# Designing a nanobody against mL49: what does the surface ask for?

W88 is the residue to notice first on this target: a broad, aromatic tryptophan on a helix, with charged neighbours D87, K91 and K92 close by. The target is mL49 from Cypriniformes, the carp order, a protein of the large subunit of the mitochondrial ribosome. The binder is a nanobody, a single antibody domain that reaches its target mainly through three loops, CDR1, CDR2 and CDR3. Numbering simply runs along each chain as shown.

Structures and outcomes alike are computed here: each complex is a predicted model, judged at its binding interface, and nothing has been measured.

Target, mL49: MNYIVTPPSLPYMIRRSRMHNVPVYSDIKHGNQHSTLLRKVEGDIWALNKDVKEFLLGLLGKEPPTQVNEVTGTIRIKGQFDKELKDWLLKKGF

Starting nanobody: DVQLVESGGGSVQAGGSLRLSCAASGRDFLIVSAAWFRQAPGKEREFVVAIQRVTRATSYADSVKGRFTISVDNAKDTVYLQMNSLKPEDTAVYYCAAKILNVYTGGKKEYWGLGTQVTVSS

Modelled complex:
Amino acid sequence: MNYIVTPPSLPYMIRRSRMHNVPVYSDIKHGNQHSTLLRKVEGDIWALNKDVKEFLLGLLGKEPPTQVNEVTGTIRIKGQFDKELKDWLLKKGF
Amino acid sequence: DVQLVESGGGSVQAGGSLRLSCAASGRDFLIVSAAWFRQAPGKEREFVVAIQRVTRATSYADSVKGRFTISVDNAKDTVYLQMNSLKPEDTAVYYCAAKILNVYTGGKKEYWGLGTQVTVSS
Repeated sequence: MNYIVTPPSLPYMIRRSRMHNVPVYSDIKHGNQHSTLLRKVEGDIWALNKDVKEFLLGLLGKEPPTQVNEVTGTIRIKGQFDKELKDWLLKKGF
Repeated sequence: DVQLVESGGGSVQAGGSLRLSCAASGRDFLIVSAAWFRQAPGKEREFVVAIQRVTRATSYADSVKGRFTISVDNAKDTVYLQMNSLKPEDTAVYYCAAKILNVYTGGKKEYWGLGTQVTVSS
């Protein structure tokens, strides 16, 4: 029997928004500087940041810069990846 | 552990249309890019069209430009090929291929379907 892949226990959690959506948003500064904001992170936000960078490296072939705010539980990612990150988080079980 | 299954093939008269589907099933994956290839009897498999997930960039073989359109429905993990203005020379087995990313490991693998027959009669 081939091994059965089950979701690993993760050291972080992401709560859904009030509208029951995964809290990933796009943002534009100065009309052309896109970023993606990941909110409502609980637990080890640096582990999530690492996993986000690994995912985007696999998807894009490069790691975009990220900024972690431990106080607000947010990660800001340079570039527009809100659709990709939402889909990724849903696939991870959030 | 991902499986690609094509559907929507069949017989149609020249000038007609068909829509092929390629459903990806399994766990913990995302489609990174997808492509359709085709193989007519006695001929080598040839590239038809590809699409990239992030950029949505498409590449079409010259023989199908303007007639075929590729798309991806990421919510359904399904790749489509809309084929319009079909010609008898489009008759072939159509294969779906996809590069698939594992959401936990970040590893990418290429998967192929078993193919679906398209027959275009004069």

In the starting model, the binder's L30 in CDR1 lies against the target's F55, D87, W88 and K91, while V32 touches L59. In CDR2, R53 forms a salt bridge with D87, and V54 sits on L59, L60 and E84. D77, in the framework, pairs with K91. From CDR3, L101 meets F55 and G58, V103 covers W88, K91 and K92, Y104 reaches K92, and K108 bonds to the backbone of G58. Each variant below changes the best design so far, called the parent.

## 1. R53->I/K99->L

Can two positive side chains give way to greasy ones? The binder's R53, in CDR2, holds a salt bridge with the target's D87. K99, in CDR3, has no steady contact with the target.

Computed binding goes down, and the parent stays as it was. The model places neither I53 nor L99 with confidence. Isoleucine has no charge to pair with D87, which probably costs something, but the two substitutions came together and K99->L may share the blame.

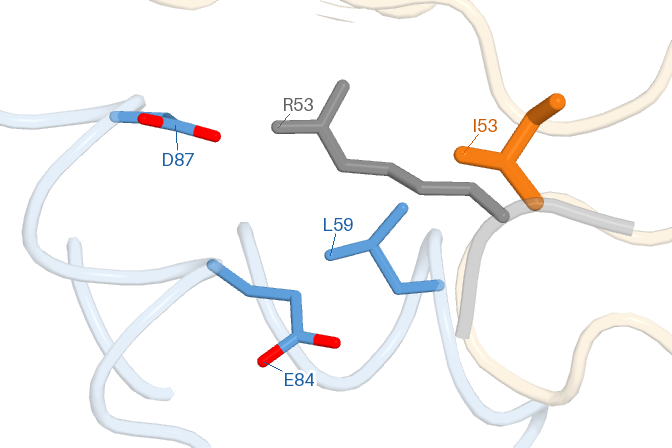
R53->I in close-up, old side chain gray and new one orange, with the target's L59, E84 and D87 in blue. These views use one predicted model apiece and draw its polar contacts as dashes; the description keeps to bonds found in a majority of the models.

## 2. R53->W

What if the same arginine becomes a large aromatic residue, with nothing else altered? The parent's R53 still pairs with the target's D87.

This substitution also sends computed binding down, so R53 remains. W53 has no reliable position in the model. Tryptophan offers size and an aromatic surface but no positive charge, and the likely loss is the pairing with the acidic D87.

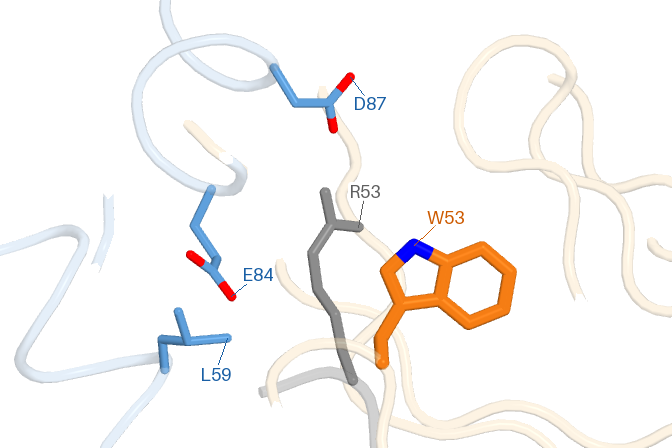
R53->W, drawn with the target's L59, E84 and D87.

## 3. F29->S/L30->F

Suppose the phenylalanine in CDR1 effectively moves along by one position. In the parent, F29 only grazes the target's K91, while its neighbour L30 lies on F55, D87, W88 and K91.

Computed binding goes up, and both substitutions are carried into a new parent. F30 keeps all of L30's contacts and adds L59 and E84, while the backbone of S29 now hydrogen-bonds to K91. One contact disappears: the backbone hydrogen bond from the binder's V103 to W88. The larger aromatic side chain at 30 plausibly covers more of the surface, though this variant alone cannot divide the gain between the two positions.

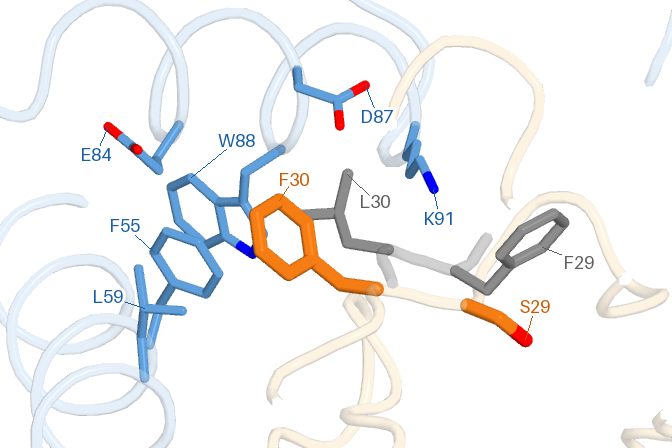
L30->F and F29->S, with the target's F55, L59, E84, D87, W88 and K91.

## 4. S29->F

Does position 29 matter once F30 is in place? Putting phenylalanine back at 29 tests exactly that. The parent's S29 bonds to the target's K91 through its backbone.

Down goes computed binding, and S29 is kept. The pose of F29 is uncertain, so the bond to K91 can no longer be relied on, which may be the cost. With F30 present, then, serine is predicted to serve better than phenylalanine here.

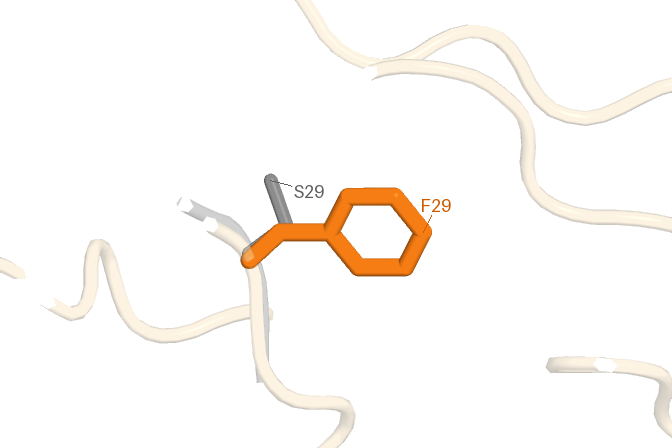
S29->F, where no target residue lies close enough to be drawn.

## 5. F30->M

Would a flexible, unbranched greasy side chain do the work of an aromatic one? The parent's F30, in CDR1, touches the target's F55, L59, E84, D87, W88 and K91.

Computed binding goes down, and F30 stays. M30 still meets F55, D87, W88 and K91 but gives up L59 and E84. The backbone bond from V103 to W88 returns, evidently without making up the difference. The narrower coverage by methionine is a reasonable explanation in this parent.

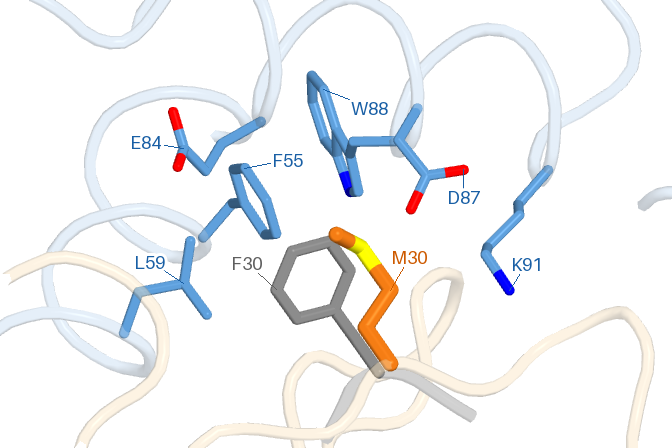
F30->M, with the target's F55, L59, E84, D87, W88 and K91.

## 6. R27->E

Here a positive charge at the start of CDR1 is swapped for a negative one. Could that help beside a lysine? The parent's R27 makes only marginal contact with the target's K91.

The answer is no: computed binding goes down and R27 is retained. E27 is not confidently positioned. On charge alone, glutamate might be expected to suit K91 better than arginine does, so the contacts leave this result unexplained.

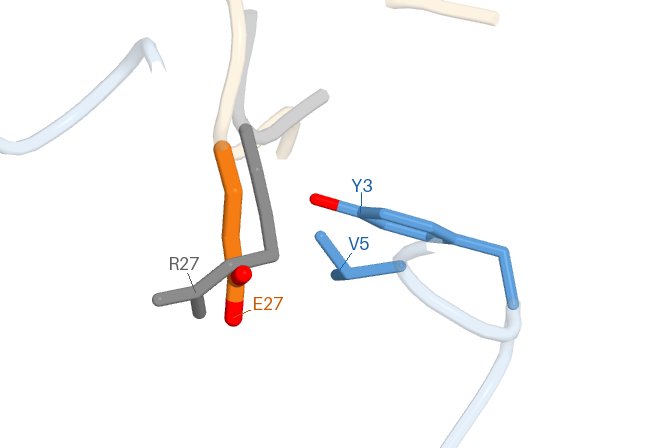
R27->E, with the target's Y3 and V5.

## 7. F30->L/V32->I

Can two greasy CDR1 residues be exchanged for other greasy ones? F30 spreads over the target's F55, L59, E84, D87, W88 and K91, and V32 rests on L59.

Computed binding goes down sharply, and the parent is unchanged. Neither L30 nor I32 settles into a trustworthy pose. Both replacements remain hydrophobic, so greasiness by itself is evidently not enough; shape may matter too. Which of the two does the harm cannot be told from this pair.

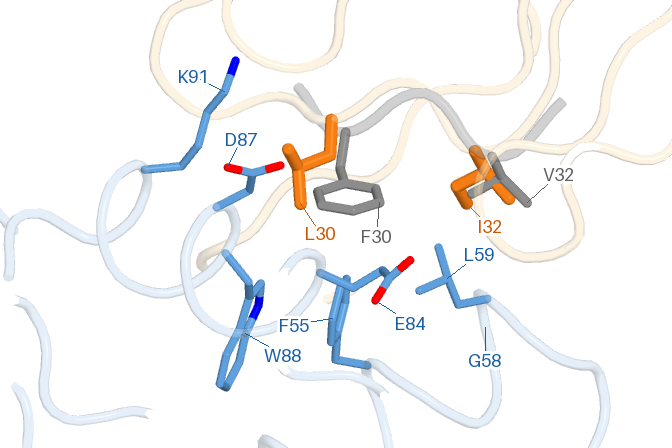
F30->L and V32->I, with the target's F55, G58, L59, E84, D87, W88 and K91.

## 8. Y104->A

How much does one CDR3 tyrosine contribute? In the parent, Y104 lies against the target's P8 and K92, and its side chain hydrogen-bonds to the backbone of K92.

Trimmed to alanine, it takes computed binding down, and Y104 stays. The model gives A104 no dependable placement. Alanine has neither an aromatic ring nor a hydroxyl group, so it cannot replace either the packing or the side-chain hydrogen bond, a likely reason for the drop.

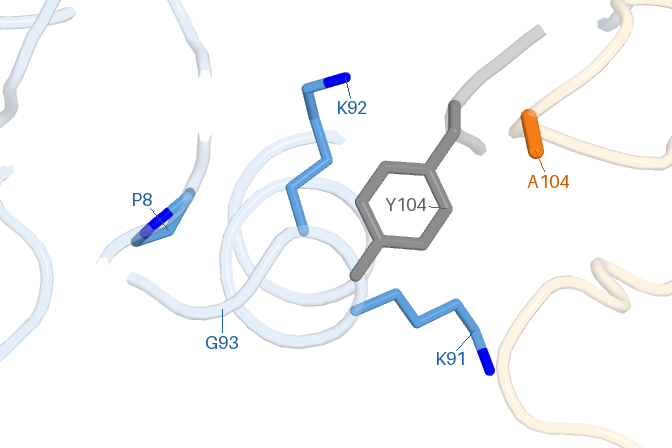
Y104->A, with the target's P8, K91, K92 and G93.

## 9. V103->W/Y104->D

What if the tip of CDR3 gains a bulky aromatic residue and, next to it, an acid? The parent's V103 covers the target's W88, K91 and K92 and bonds to K92 through its backbone. Y104 touches P8 and K92 and bonds to the backbone of K92.

Computed binding goes down by a wide margin, leaving the parent in place. Neither W103 nor D104 is modelled with confidence. Aspartate lacks tyrosine's ring, and its negative charge near K92 does not rescue the variant. The share due to W103 remains unknown.

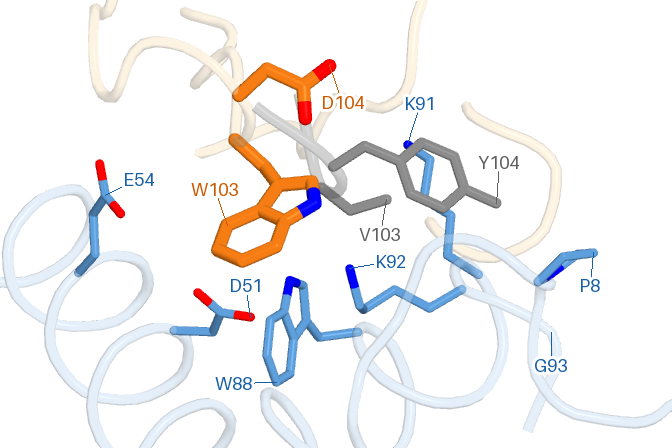
V103->W and Y104->D, with the target's P8, D51, E54, W88, K91, K92 and G93.

## 10. L101->I

Leucine and isoleucine contain the same atoms in a different arrangement. Does the difference register in CDR3? The parent's L101 sits on the target's F55 and G58.

Computed binding goes up strongly, and I101 joins the parent. It keeps F55 and G58 and also reaches L59. The different branching may fit this greasy patch better, but one extra contact hardly accounts for so large a change.

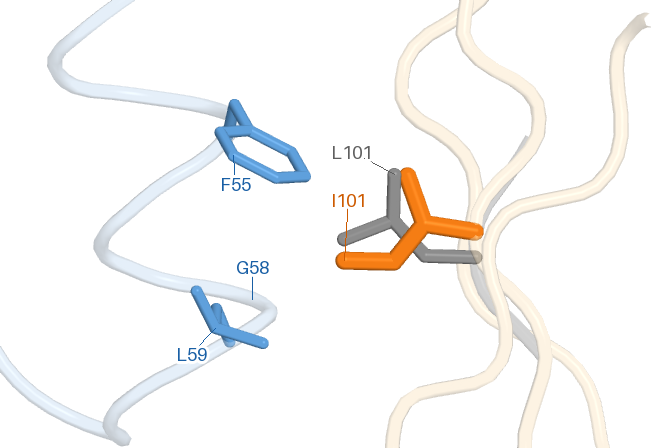
L101->I, with the target's F55, G58 and L59.

## 11. G106->F

Is there room for a large side chain where CDR3 has none? G106 is a glycine, and in the parent it makes no steady contact with the target.

With phenylalanine there, computed binding goes up, and F106 is carried forward. It lies against D51, E54, F55 and W88, and V103 regains its backbone hydrogen bond to W88. An aromatic ring beside the target's own aromatic F55 and W88 is a plausible source of the gain.

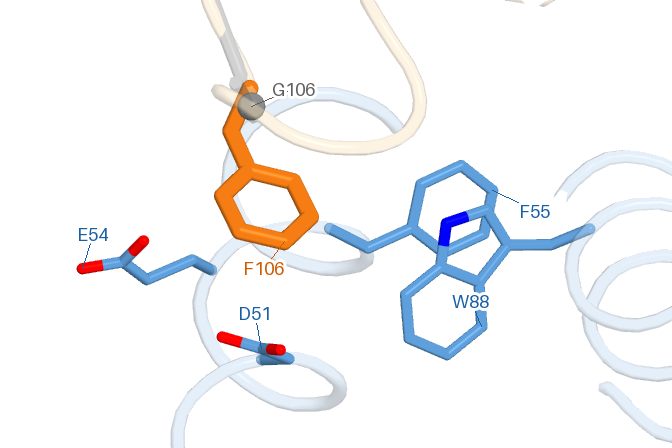
G106->F, with the target's D51, E54, F55 and W88.

## 12. F106->K

Two of the target residues around position 106, D51 and E54, are acidic. Would a positive charge suit them better than a ring? The parent's F106 touches both, along with F55 and W88.

Computed binding goes down, so F106 stays. K106 does form a salt bridge with E54, but that is the only residue it touches. Elsewhere, F30 loses L59 and V103 loses its backbone bond to W88. The new charge pair probably fails to repay the lost hydrophobic contact.

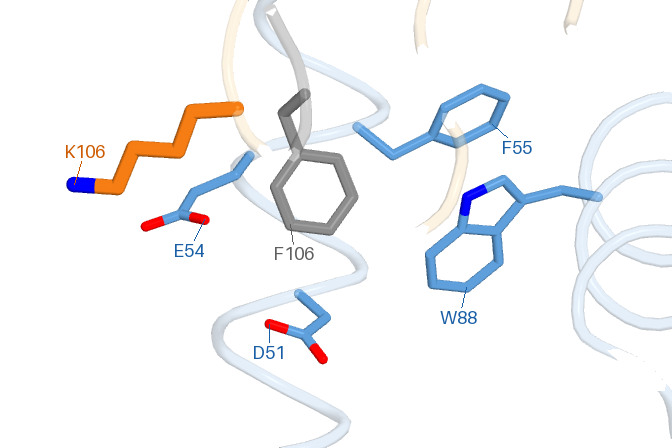
F106->K, with the target's D51, E54, F55 and W88.

## 13. D28->E/S29->I

How tolerant is the edge of CDR1? The parent's D28 lightly brushes the target's V5, and S29 bonds to K91 through its backbone.

Computed binding hardly moves, and the parent is kept. E28 has no steady contact, a small loss, while I29 preserves the backbone bond to K91. That bond does not depend on a serine side chain, which may be why the pair is tolerated.

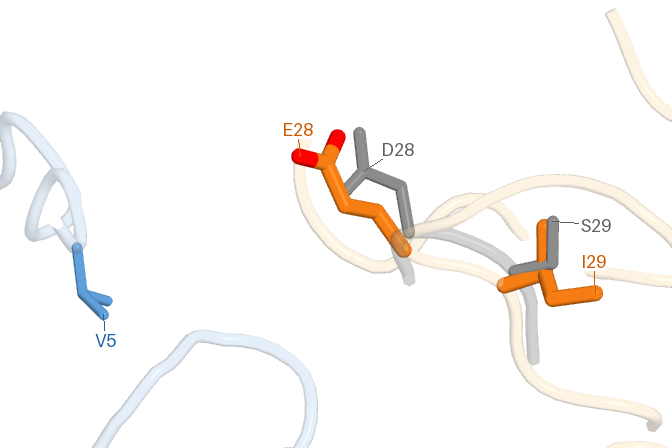
S29->I and D28->E, with the target's V5.

## 14. S29->I/F106->R

Here isoleucine at 29 is paired with arginine at 106. Can the two work together? The parent's S29 has its backbone bond to the target's K91, and F106 rests on D51, E54, F55 and W88.

Computed binding goes down steeply; both parent residues remain. Neither I29 nor R106 has a confident pose. Since I29 was tolerated alongside E28, suspicion falls on losing the aromatic ring at 106, but no variant here tests R106 alone.

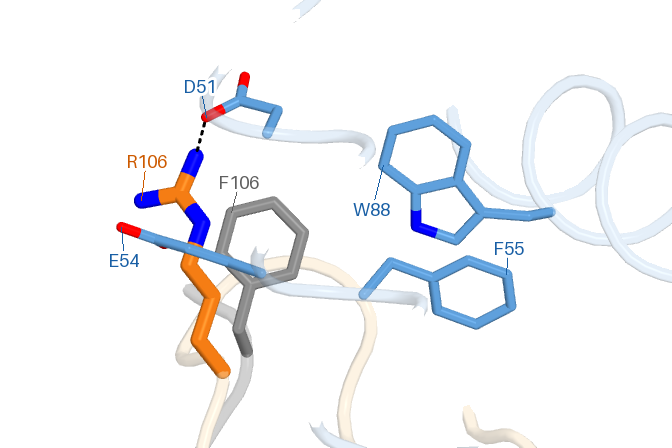
F106->R, with the target's D51, E54, F55 and W88.

## 15. E110->Y

Can a residue that never steadily touches the target still matter? E110 is such a residue, near the end of CDR3, and tyrosine now takes its place.

Computed binding goes down, and E110 is kept. Y110 makes no steady contact either. The changes appear elsewhere: D77 now packs against K91, but I101 loses L59 and K108 loses its hydrogen bond to the backbone of G58. The effect therefore seems indirect, perhaps through a shift in CDR3.

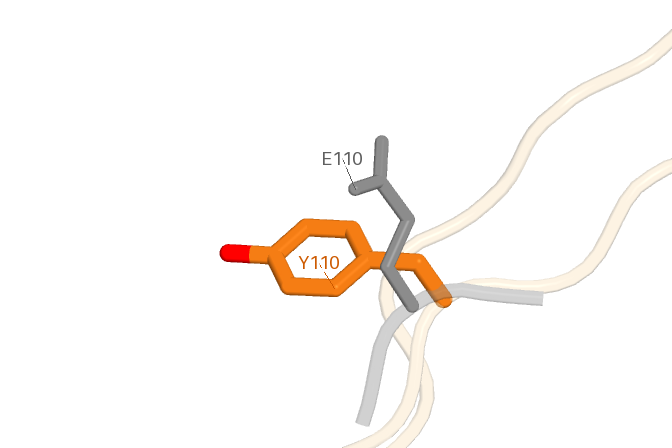
E110->Y, where no target residue lies close enough to be drawn.

## 16. F30->M

Does methionine at 30 fare any differently now that the parent carries I101 and F106? F30 still touches the target's F55, L59, E84, D87, W88 and K91.

This time computed binding stays about level, and F30 is retained. M30 again gives up L59 and E84, and I101 loses L59 as well. Those losses would suggest a drop, so the contacts do not explain the tie. F106, which also covers F55 and W88, may make the exact side chain at 30 less critical.

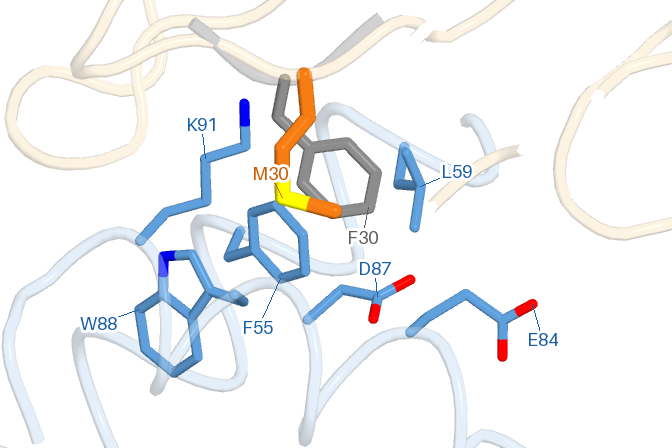
F30->M, with the target's F55, L59, E84, D87, W88 and K91.

## The best design

The best design is the parent that emerged from G106->F. It differs from the start by F29->S, L30->F, L101->I and G106->F, and its computed binding is far above the starting design's. The modelled interface carries moderate confidence, and whether the protein really binds is unknown.

Final nanobody: DVQLVESGGGSVQAGGSLRLSCAASGRDSFIVSAAWFRQAPGKEREFVVAIQRVTRATSYADSVKGRFTISVDNAKDTVYLQMNSLKPEDTAVYYCAAKIINVYTFGKKEYWGLGTQVTVSS

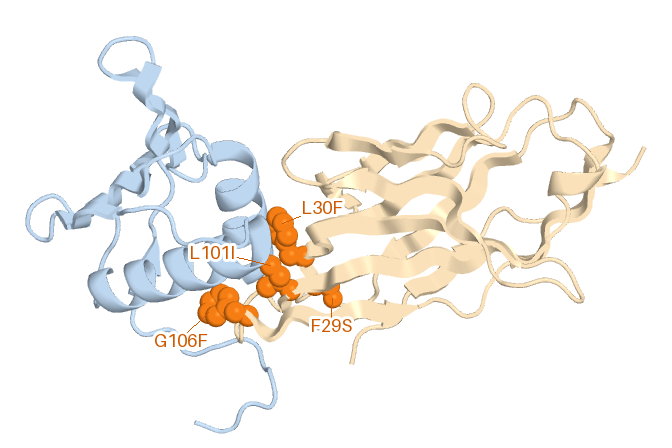
The whole final complex, with the target pale blue, the binder pale orange, and the side chains that differ from the start shown as orange spheres.

## What this target wants from a binder

The predictions favor a greasy, partly aromatic core ringed by a few well-placed polar contacts. At the core, position 106 favors phenylalanine, which meets F55 and W88. Glycine and lysine both do worse there, and arginine fell far behind in a pair. Position 101 favors isoleucine over leucine. Position 30 suits a broad hydrophobic side chain: phenylalanine is the safe choice, methionine matches it only in the later parent, and leucine did badly alongside V32->I.

Around that core, position 53 favors arginine, facing D87. Tryptophan alone does worse, as does isoleucine in a pair. Position 104 favors tyrosine, which combines a ring with a side-chain hydrogen bond at K92. At 29, the backbone bond to K91 seems to matter more than the side chain: serine is favored over phenylalanine, while isoleucine gave mixed results, always in company.

Some positions are less settled. V103 was changed only together with Y104, and V32 only together with F30, so keeping both valines is prudent rather than proven. V54, D77 and K108 make contacts worth preserving, but were never varied.

What to avoid, on these predictions, is giving up the charge at 53, trading the ring at 106 for a charge, or cutting Y104 short. R27->E and E110->Y add a caution: a residue with little or no contact can still matter, even when the model does not show why.